Shaping an antibody against a Toprim domain

Our target is the Toprim domain of the 65 kDa protein from Zymomonas mobilis subsp. mobilis: YDLYIAESAIDAISVVGFLSPEKIKAGVKLLSTSGVRTSLTKTLRKIVEKASSVHIAYDWDAVGQRAASLLVGAIKAAFPTKKVENWLPP

Our starting binder is an antibody Fv: VH: QVQLVQSGAEVKKPGASVKVSCKASGYDFEEFEMHWVRQAPGQGLEWMGYITPDYGITKYNEKFKGKATMTSDTSASTAYMELSSLRSDDTAVYYCARIGRRTLVMEYWGQGTTVTVSS VL: DIVMTQSPSTLSASVGDRVTITCKASQSILTLLAWYQQKPGKAPKLLISDASNLQSGVPSRFSGSGSGTEFTLTISSLQPDDFATYFCQQAMVDTPTFGQGTKLEIK

Here is the predicted structure of the unmutated complex.
């Protein structure tokens, strides 16, 4: 599945509005971290491991973008071939 | 509510070691790294490093590599920091701390553990 | 490492005074700065995150401002409970660093 990670459930649902019906049918998983994460721990690591791609959709402010950068780095360190990006809505 | 409760004060001789504990409650222990911060008497705060409880991944401040060893016990929701080959300049208060969900800074602190190293 | 420099090191003031403490970073940290209050024998308490975001339960007389390399903590009307040591901390990089502290003393 294609994984989208947001700060809140509302933000995660908002991501669906930017995805095509075909993309959603192909397999999308939405995750809220209830705030931000900068490292891979517990359930987050397991979910990321199973994803074919990871899209970090944190808020476009200093805190959100710093957290996204660190989480991208943590994912690449743990899963070097994983497709991961700091996602921007189109 | 998040609580971090540390082990009691320690008095040690030079060359000994000490292991400080930090018991967490009020959140899922495995979801956040645990940070350690040192404060020598009359001095400022120094970040020592962190551990991720689930995988035991650590990051150390270079100053404390070889001095500090961070471990955790997820079944007990407890983080540990061991200081080896103690010297008098290791005398300090040692804090555990957790970052906030959106603050990315130390929002929750243990009460501190005083370690005194004297001959 | 990002060096955080606070000024002044010690500040004497009276109840009711307006107090300003500054923190300078050796390089830009955007707004990724926190302020802590610490009383003797106690752990630090987070007052402000992200330069200006007041933590829940912190009195509104505390405010923070700044971006880039220069930041201020302001107490608009000093109260007896505010005599403490104050620290800034950068959160720009994965190796946080603290200012050396500012001790706020009663005049």
């Amino acid at each position: 599945y294609d994984l989208y990670i947001a700060e809140s459930a509302i933000d995660a649902i908002s991501v669906v509005g930017f995805l095509s019906p075909e993309k959603i049918k192909a397999g999308v998983k939405l995750l809220s971290t209830s705030g931000v994460r900068t490292s891979l721990t517990k359930t987050l690591r397991k979910i990321v491991e199973k994803a074919s791609s990871v899209h970090i959709a944190y808020d476009w402010d200093a805190v959100g973008q710093r957290a996204a950068s660190l989480l991208v780095g943590a994912i690449k360190a743990a899963f070097p071939t994983k497709k991961v990006e700091n996602w921007l809505p189109p | 509510q998040v609580q971090l409760v540390q082990s009691g004060a320690e008095v040690k001789k030079p060359g000994a070691s000490v292991k400080v504990s930090c018991k967490a409650s009020g959140y899922d222990f495995e979801e956040f790294e645990m940070h350690w911060v040192r404060q020598a008497p009359g001095q400022g705060l120094e970040w020592m490093g962190y551990i991720t409880p689930d995988y035991g991944i650590t990051k150390y401040n270079e100053k404390f590599k070889g001095k500090a060893t961070m471990t955790s016990d997820t079944s007990a929701s407890t983080a540990y920091m061991e200081l080896s080959s103690l010297r008098s300049d290791d005398t300090a208060v040692y804090y555990c701390a957790r970052i906030g969900r959106r603050t990315l800074v130390m929002e929750y602190w243990g009460q501190g553990t005083t370690v005194t190293v004297s001959s | 490492d990002i060096v955080m420099t606070q000024s002044p090191s010690t500040l004497s003031a009276s109840v009711g005074d307006r107090v300003t403490i500054t923190c300078k970073a050796s390089q830009s940290i955007l707004t990724l700065l926190a302020w802590y209050q610490q009383k003797p024998g106690k752990a630090p308490k987070l007052l402000i995150s992200d330069a200006s975001n007041l933590q829940s339960g912190v009195p509104s007389r505390f405010s923070g401002s700044g971006s880039g390399t220069e930041f201020t903590l302001t107490i608009s009307s000093l109260q007896p409970d505010d005599f403490a040591t104050y620290f800034c901390q950068q959160a720009m990089v994965d190796t946080p660093t603290f200012g050396q502290g500012t001790k706020l003393e009663i005049k």

HC and LC mark the antibody's heavy and light chains, each numbered sequentially rather than by an antibody scheme. Every structure and binding outcome here is a computer prediction, not a measurement.

The target site includes the acidic loop residues E7, D59 and D61, a loop from S34 to T41, and two helical stretches. One presents the basic K42 and R45, and the other A62, V63, R66 and A67. At the start, HC CDR-H1 and CDR-H2 face the first stretch, the LC faces the second, and CDR-H3 reaches the second stretch, the loop and the acidic residues. Each new design modifies the best so far, which we call the working design.

We begin with HC R102K in CDR-H3. The arginine forms salt bridges with target E7, D59 and D61 and rests against E7 and V63. The modelled interaction gets much weaker. The lysine design cannot be placed reliably, but a plausible reading is that, in this starting arrangement, arginine's broad guanidinium group spans the acidic cluster better than a compact amine can.

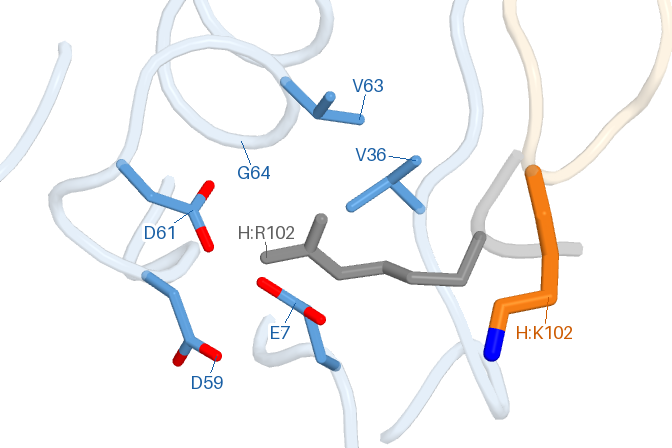
HC R102K, with the old side chain in gray, the new one in orange, and target residues including E7, D59 and D61 in blue. Each close-up shows one of several predicted models, with close polar atoms joined by dashes; the text follows the consensus of the predictions, so the two can differ.

Nearby we try HC L104F, replacing a leucine nestled among target V36, V63, R66 and A67. This mutation is predicted to be harmful. No dependable structure emerges, so we can only suspect that a rigid ring fits the space less well than leucine.

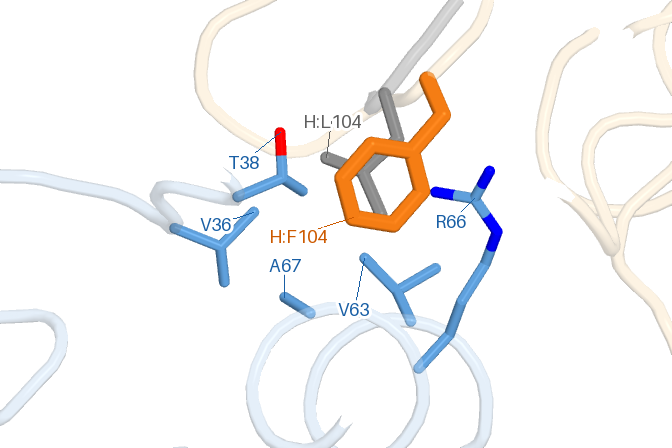
HC L104F among target V36, T38, V63, R66 and A67.

In CDR-L3, LC V93S replaces a valine that only grazes target R66. The modelled interaction gets stronger, and this becomes the working design. Serine also just grazes R66. Elsewhere, HC E31 gains a hydrogen bond to target T43, while HC Y55 loses one to target R45. Any benefit seems indirect, since the local contacts do not explain it.

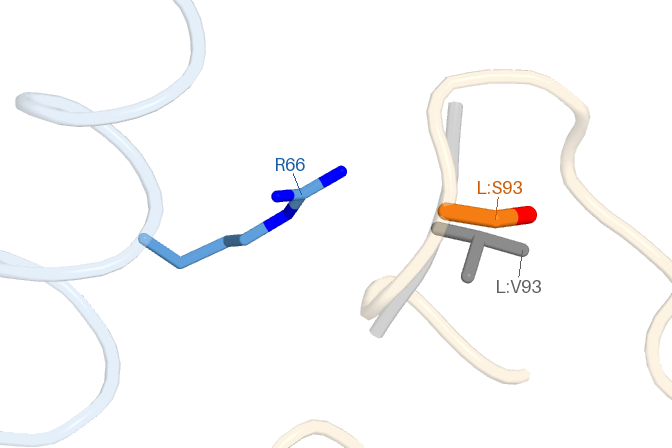
LC V93S beside target R66.

HC R102Y puts an aromatic ring in place of the arginine that pairs with target E7, D59 and D61. The change is predicted to be harmful. The tyrosine's position is uncertain, but losing a positive charge beside an acidic cluster is a likely cost.

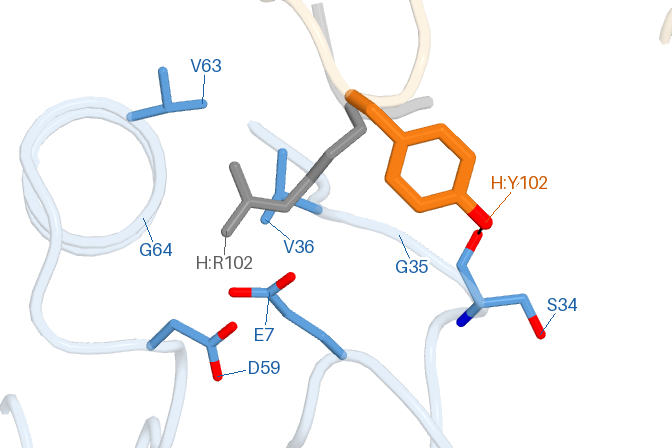
HC R102Y with target residues including E7, G35, D59 and V63.

With HC L104R, a charged side chain replaces the leucine lying against target V36, V63, R66 and A67. Here the modelled interaction becomes far weaker. There is no trustworthy pose to inspect, though arginine would probably be poorly accommodated on a largely nonpolar patch next to the target's own R66.

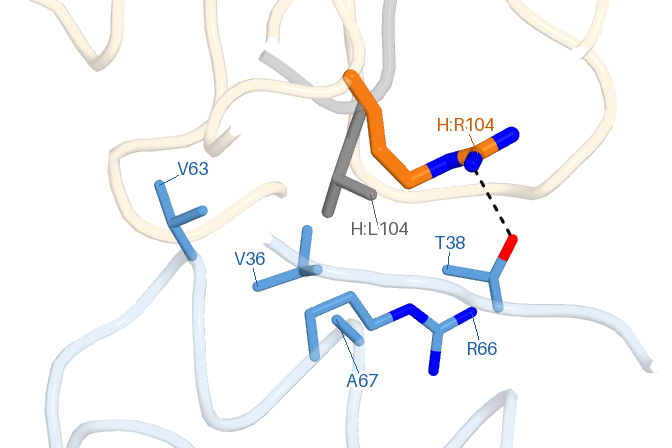
HC L104R near target V36, V63, R66 and A67.

Over in CDR-L1, LC L30F enlarges a leucine that brushes target A62. The mutation is predicted to be harmless but brings no gain, so we keep leucine. Phenylalanine finds no lasting contact, HC E30 stops packing against target K42, and HC E31 loses its hydrogen bond to target T43. Those contacts appear dispensable in this setting.

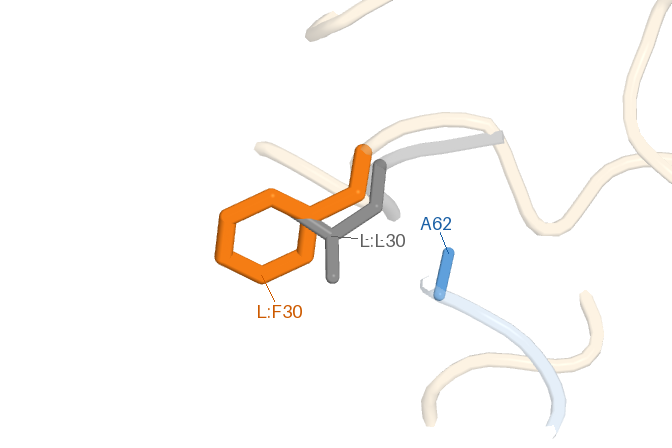
LC L30F next to target A62.

Now consider HC T52V in CDR-H2, where threonine sits against target T41. This is predicted to be helpful, and valine joins LC S93 in the working design. It makes only glancing contact with target S39, L40 and T41. Exchanging a hydroxyl for a methyl keeps the branched shape and may make the position easier to bury, but the contacts show no clear cause.

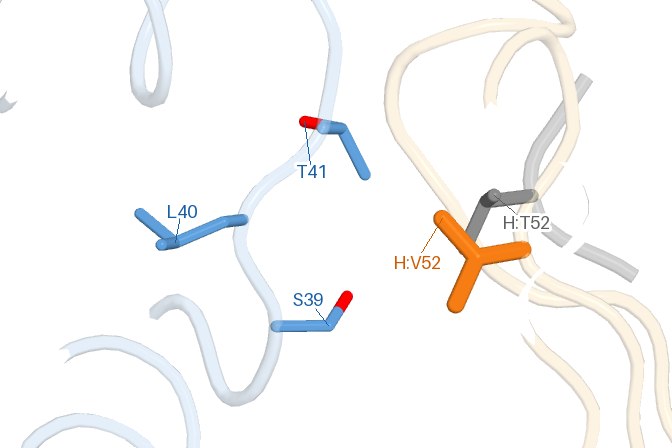
HC T52V alongside target S39, L40 and T41.

The next design combines HC Y55R and HC R102Q. The tyrosine lies against target K42 and R45, while the arginine bridges to target E7 and D61 and also touches G35 and V63. Together they weaken the modelled interaction. HC R55 packs against target R45, bringing like charges close, and HC Q102 merely skims target E7, S34, G35 and V63. HC D54 gains a salt bridge to target R45, HC L104 trades packing on target R66 for T38, and HC R101 loses a hydrogen bond to the backbone of target S34. Repulsion and lost charge pairing could both contribute, and we cannot separate them.

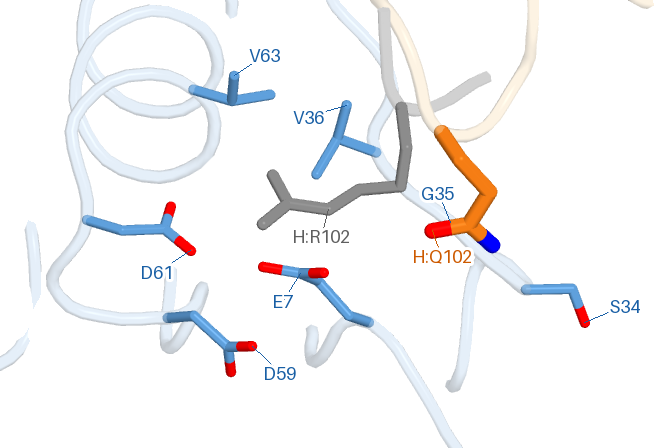
HC R102Q with target residues including E7, D59, D61 and V63.

We return to HC L104F on the updated working design, where leucine still contacts target V36, V63, R66 and A67. It is predicted to be very harmful. The ring lies against target T38, R66, A67 and L70, giving up V36 and V63. The salt bridge from LC D94 to target R66 disappears, although the HC E31 backbone gains a hydrogen bond to target R37. The larger side chain apparently cannot sit where leucine does, and may disturb its neighbors.

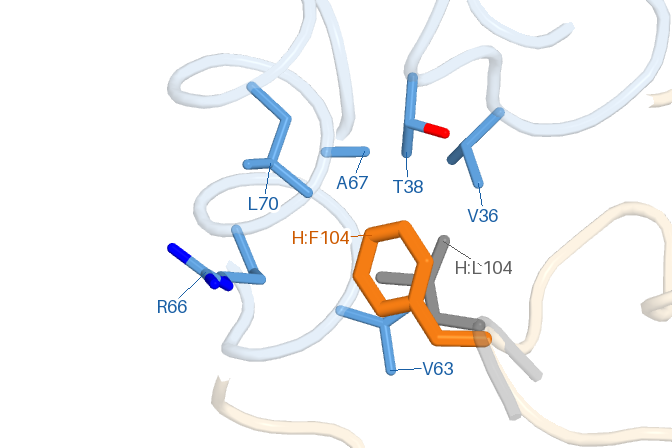
HC L104F with target V36, T38, V63, R66, A67 and L70.

LC L30I moves the branch point of the leucine at the fringe of target A62. The modelled interaction is essentially unchanged, and leucine stays. Isoleucine touches A62 just as lightly, suggesting that exact shape matters little here.

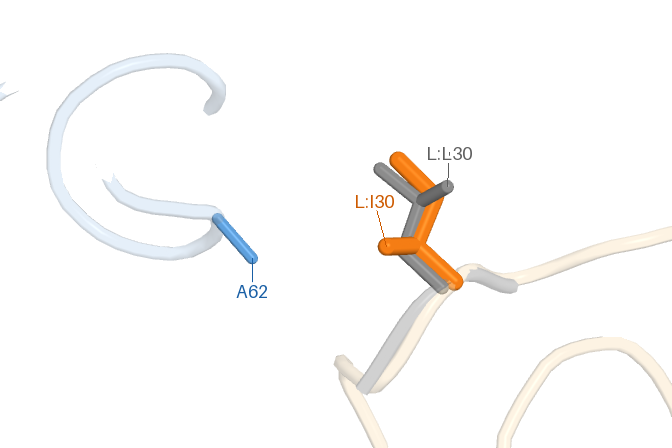
LC L30I beside target A62.

Back in CDR-L3, LC T95P replaces a threonine with no persistent target contact. The modelled interaction strengthens, so we carry proline forward. It has no stable contact either, but the LC A91 backbone now hydrogen bonds to target R66, and HC V52 settles against target T41. Proline restricts backbone motion and may hold the loop in a useful shape.

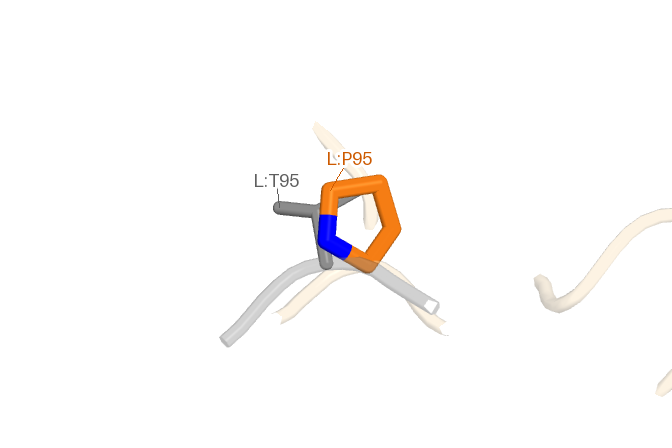
LC T95P, with no target residue near enough to be drawn.

In CDR-H2 we pair HC D54P with HC Y55W. The aspartate scarcely reaches target K42, and the tyrosine leans on target R45. The pair is predicted to be neutral and is not kept. Proline packs against K42, and tryptophan against both K42 and R45. Added contact need not bring added benefit, though opposing effects could also be cancelling.

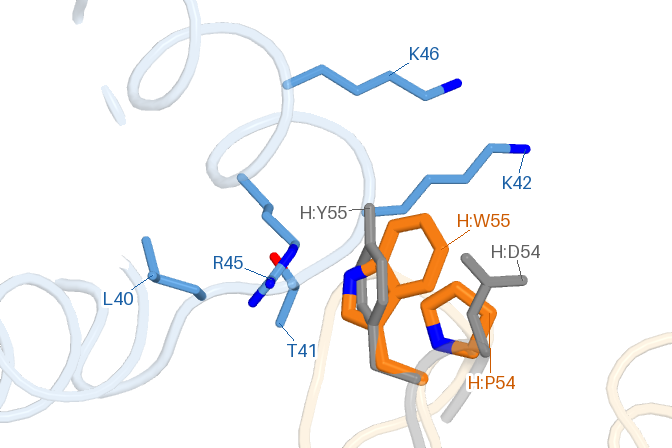
HC D54P and HC Y55W near target L40, T41, K42, R45 and K46.

HC Y55Q on its own exchanges that ring on target R45 for a flexible amide. Predicted binding stays about level, and we retain tyrosine. Glutamine lies against target T41 and K42 instead, while HC R101 loses a hydrogen bond to the backbone of target T33. This position does not seem to require an aromatic ring.

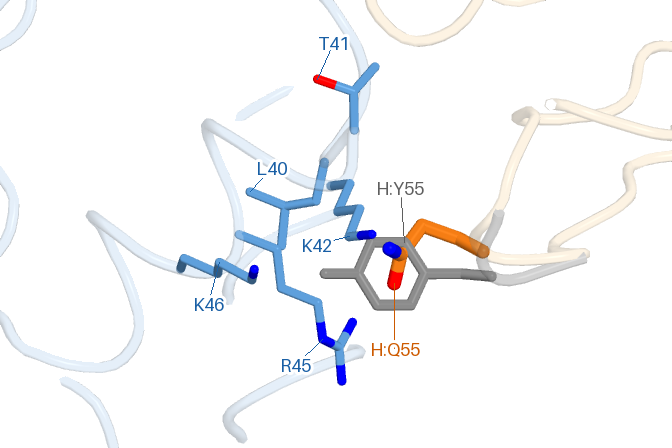
HC Y55Q with target residues including T41, K42 and R45.

Now we revisit HC R102K. In the current working design, the arginine forms a salt bridge with target E7 and rests on G35. This time the mutation is predicted to be harmless, though without benefit, so arginine remains. Lysine only brushes target G35 and V63. The arginine here was not bridging to target D59 and D61 as it did at the start, so there was perhaps less to lose. The cost of a mutation can depend on its background.

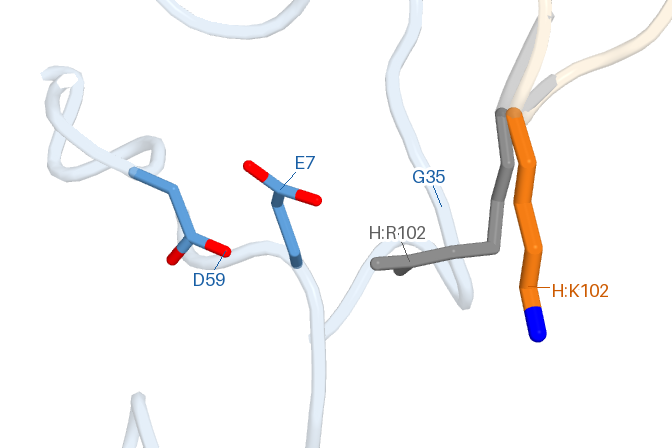
HC R102K beside target E7, G35 and D59.

LC S93V reverses an earlier mutation, at a serine in faint contact with target R66. The modelled interaction hardly moves, and the working design keeps serine. Valine makes the same faint contact. Serine's earlier advantage seems to matter less now that HC V52 and LC P95 are present.

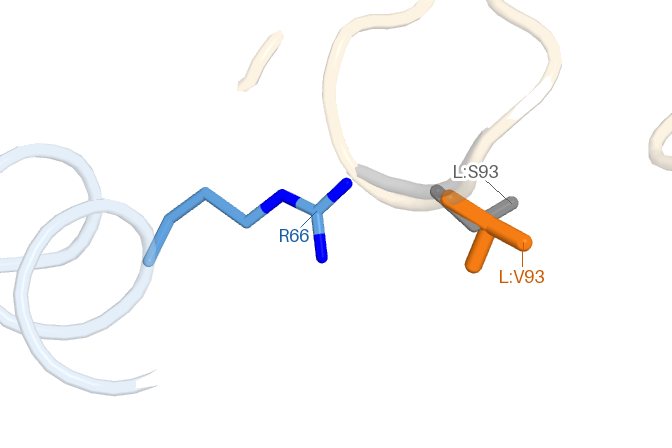
LC S93V next to target R66.

Next we change both chains, with HC F32Y and LC L30K. The phenylalanine, in CDR-H1, just reaches target T41, and the leucine now packs against target A62. The combination is predicted to be helpful, and both enter the working design. Tyrosine still only grazes T41, and lysine keeps the packing on A62. More polar side chains may suit these edge positions, but the contacts do not explain the gain, and neither mutation can be credited alone.

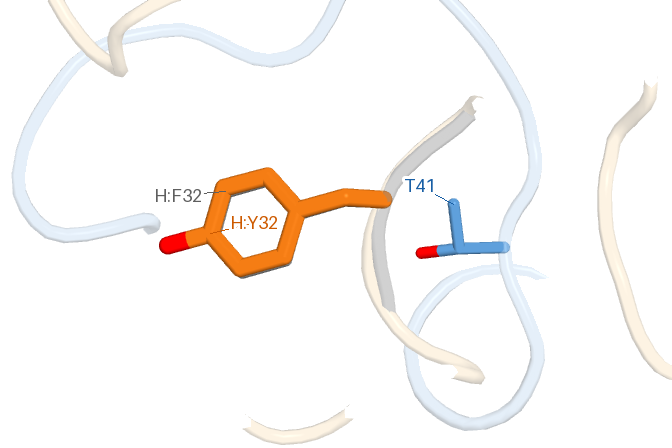
HC F32Y near target T41.

At the base of CDR-H3, HC I99T replaces an isoleucine that has only marginal contact with target T38. The modelled interaction gets far weaker, and isoleucine stays. The threonine design has no reliable placement. Perhaps the larger, nonpolar side chain supports the loop that presents HC R102 and HC L104.

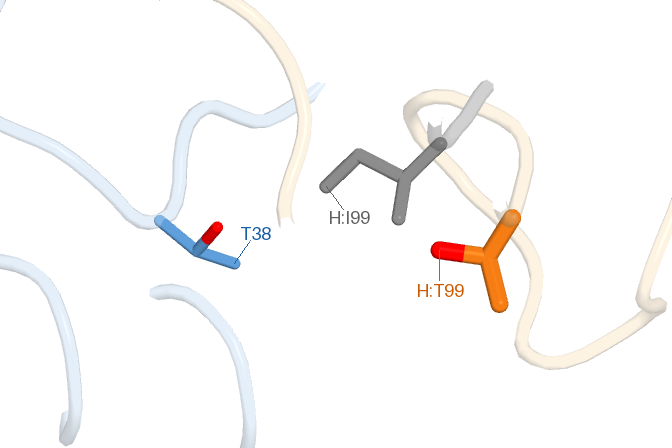
HC I99T beside target T38.

The best design overall carries HC F32Y and T52V with LC L30K, V93S and T95P. Its modelled interaction is much stronger than that of the starting antibody, although confidence in the predicted interface is moderate.

Here is its sequence: VH: QVQLVQSGAEVKKPGASVKVSCKASGYDFEEYEMHWVRQAPGQGLEWMGYIVPDYGITKYNEKFKGKATMTSDTSASTAYMELSSLRSDDTAVYYCARIGRRTLVMEYWGQGTTVTVSS VL: DIVMTQSPSTLSASVGDRVTITCKASQSIKTLLAWYQQKPGKAPKLLISDASNLQSGVPSRFSGSGSGTEFTLTISSLQPDDFATYFCQQAMSDPPTFGQGTKLEIK

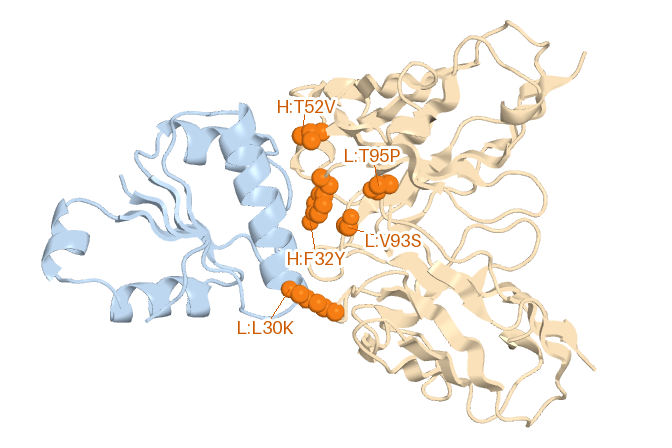
The whole final complex, with the target in pale blue, the binder in pale orange, and side chains that differ from the start as orange spheres.

So what does this target want? The predictions favor a well-preserved CDR-H3. At HC 104 they favor leucine against target V36, V63 and R66. At HC 102 they favor arginine, which in the final model pairs with target E7, D59 and D61, although lysine is tolerated in one background. They also favor isoleucine at HC 99, possibly as support for the loop.

Around that core, the final model holds target R66 through a salt bridge from LC D94 and backbone hydrogen bonds from LC A91 and M92, while LC L32 and D50 pack against the same helix. Across the site, HC E30 pairs with target K42, HC E31 hydrogen bonds to target T41 and T43, and HC E33 to target T38 and S39. HC R101 meets target V36 backbone to backbone. These binder positions are never mutated, so their importance is inferred from the structure alone.

The predicted gains come from the periphery: valine at HC 52, proline at LC 95, tyrosine at HC 32 together with lysine at LC 30, and, depending on background, serine at LC 93. HC 55 and LC 30 accept some variety. The predictions argue against an aromatic ring or a positive charge at HC 104, an uncharged residue at HC 102, and a smaller, polar one at HC 99, even though that position hardly contacts the target.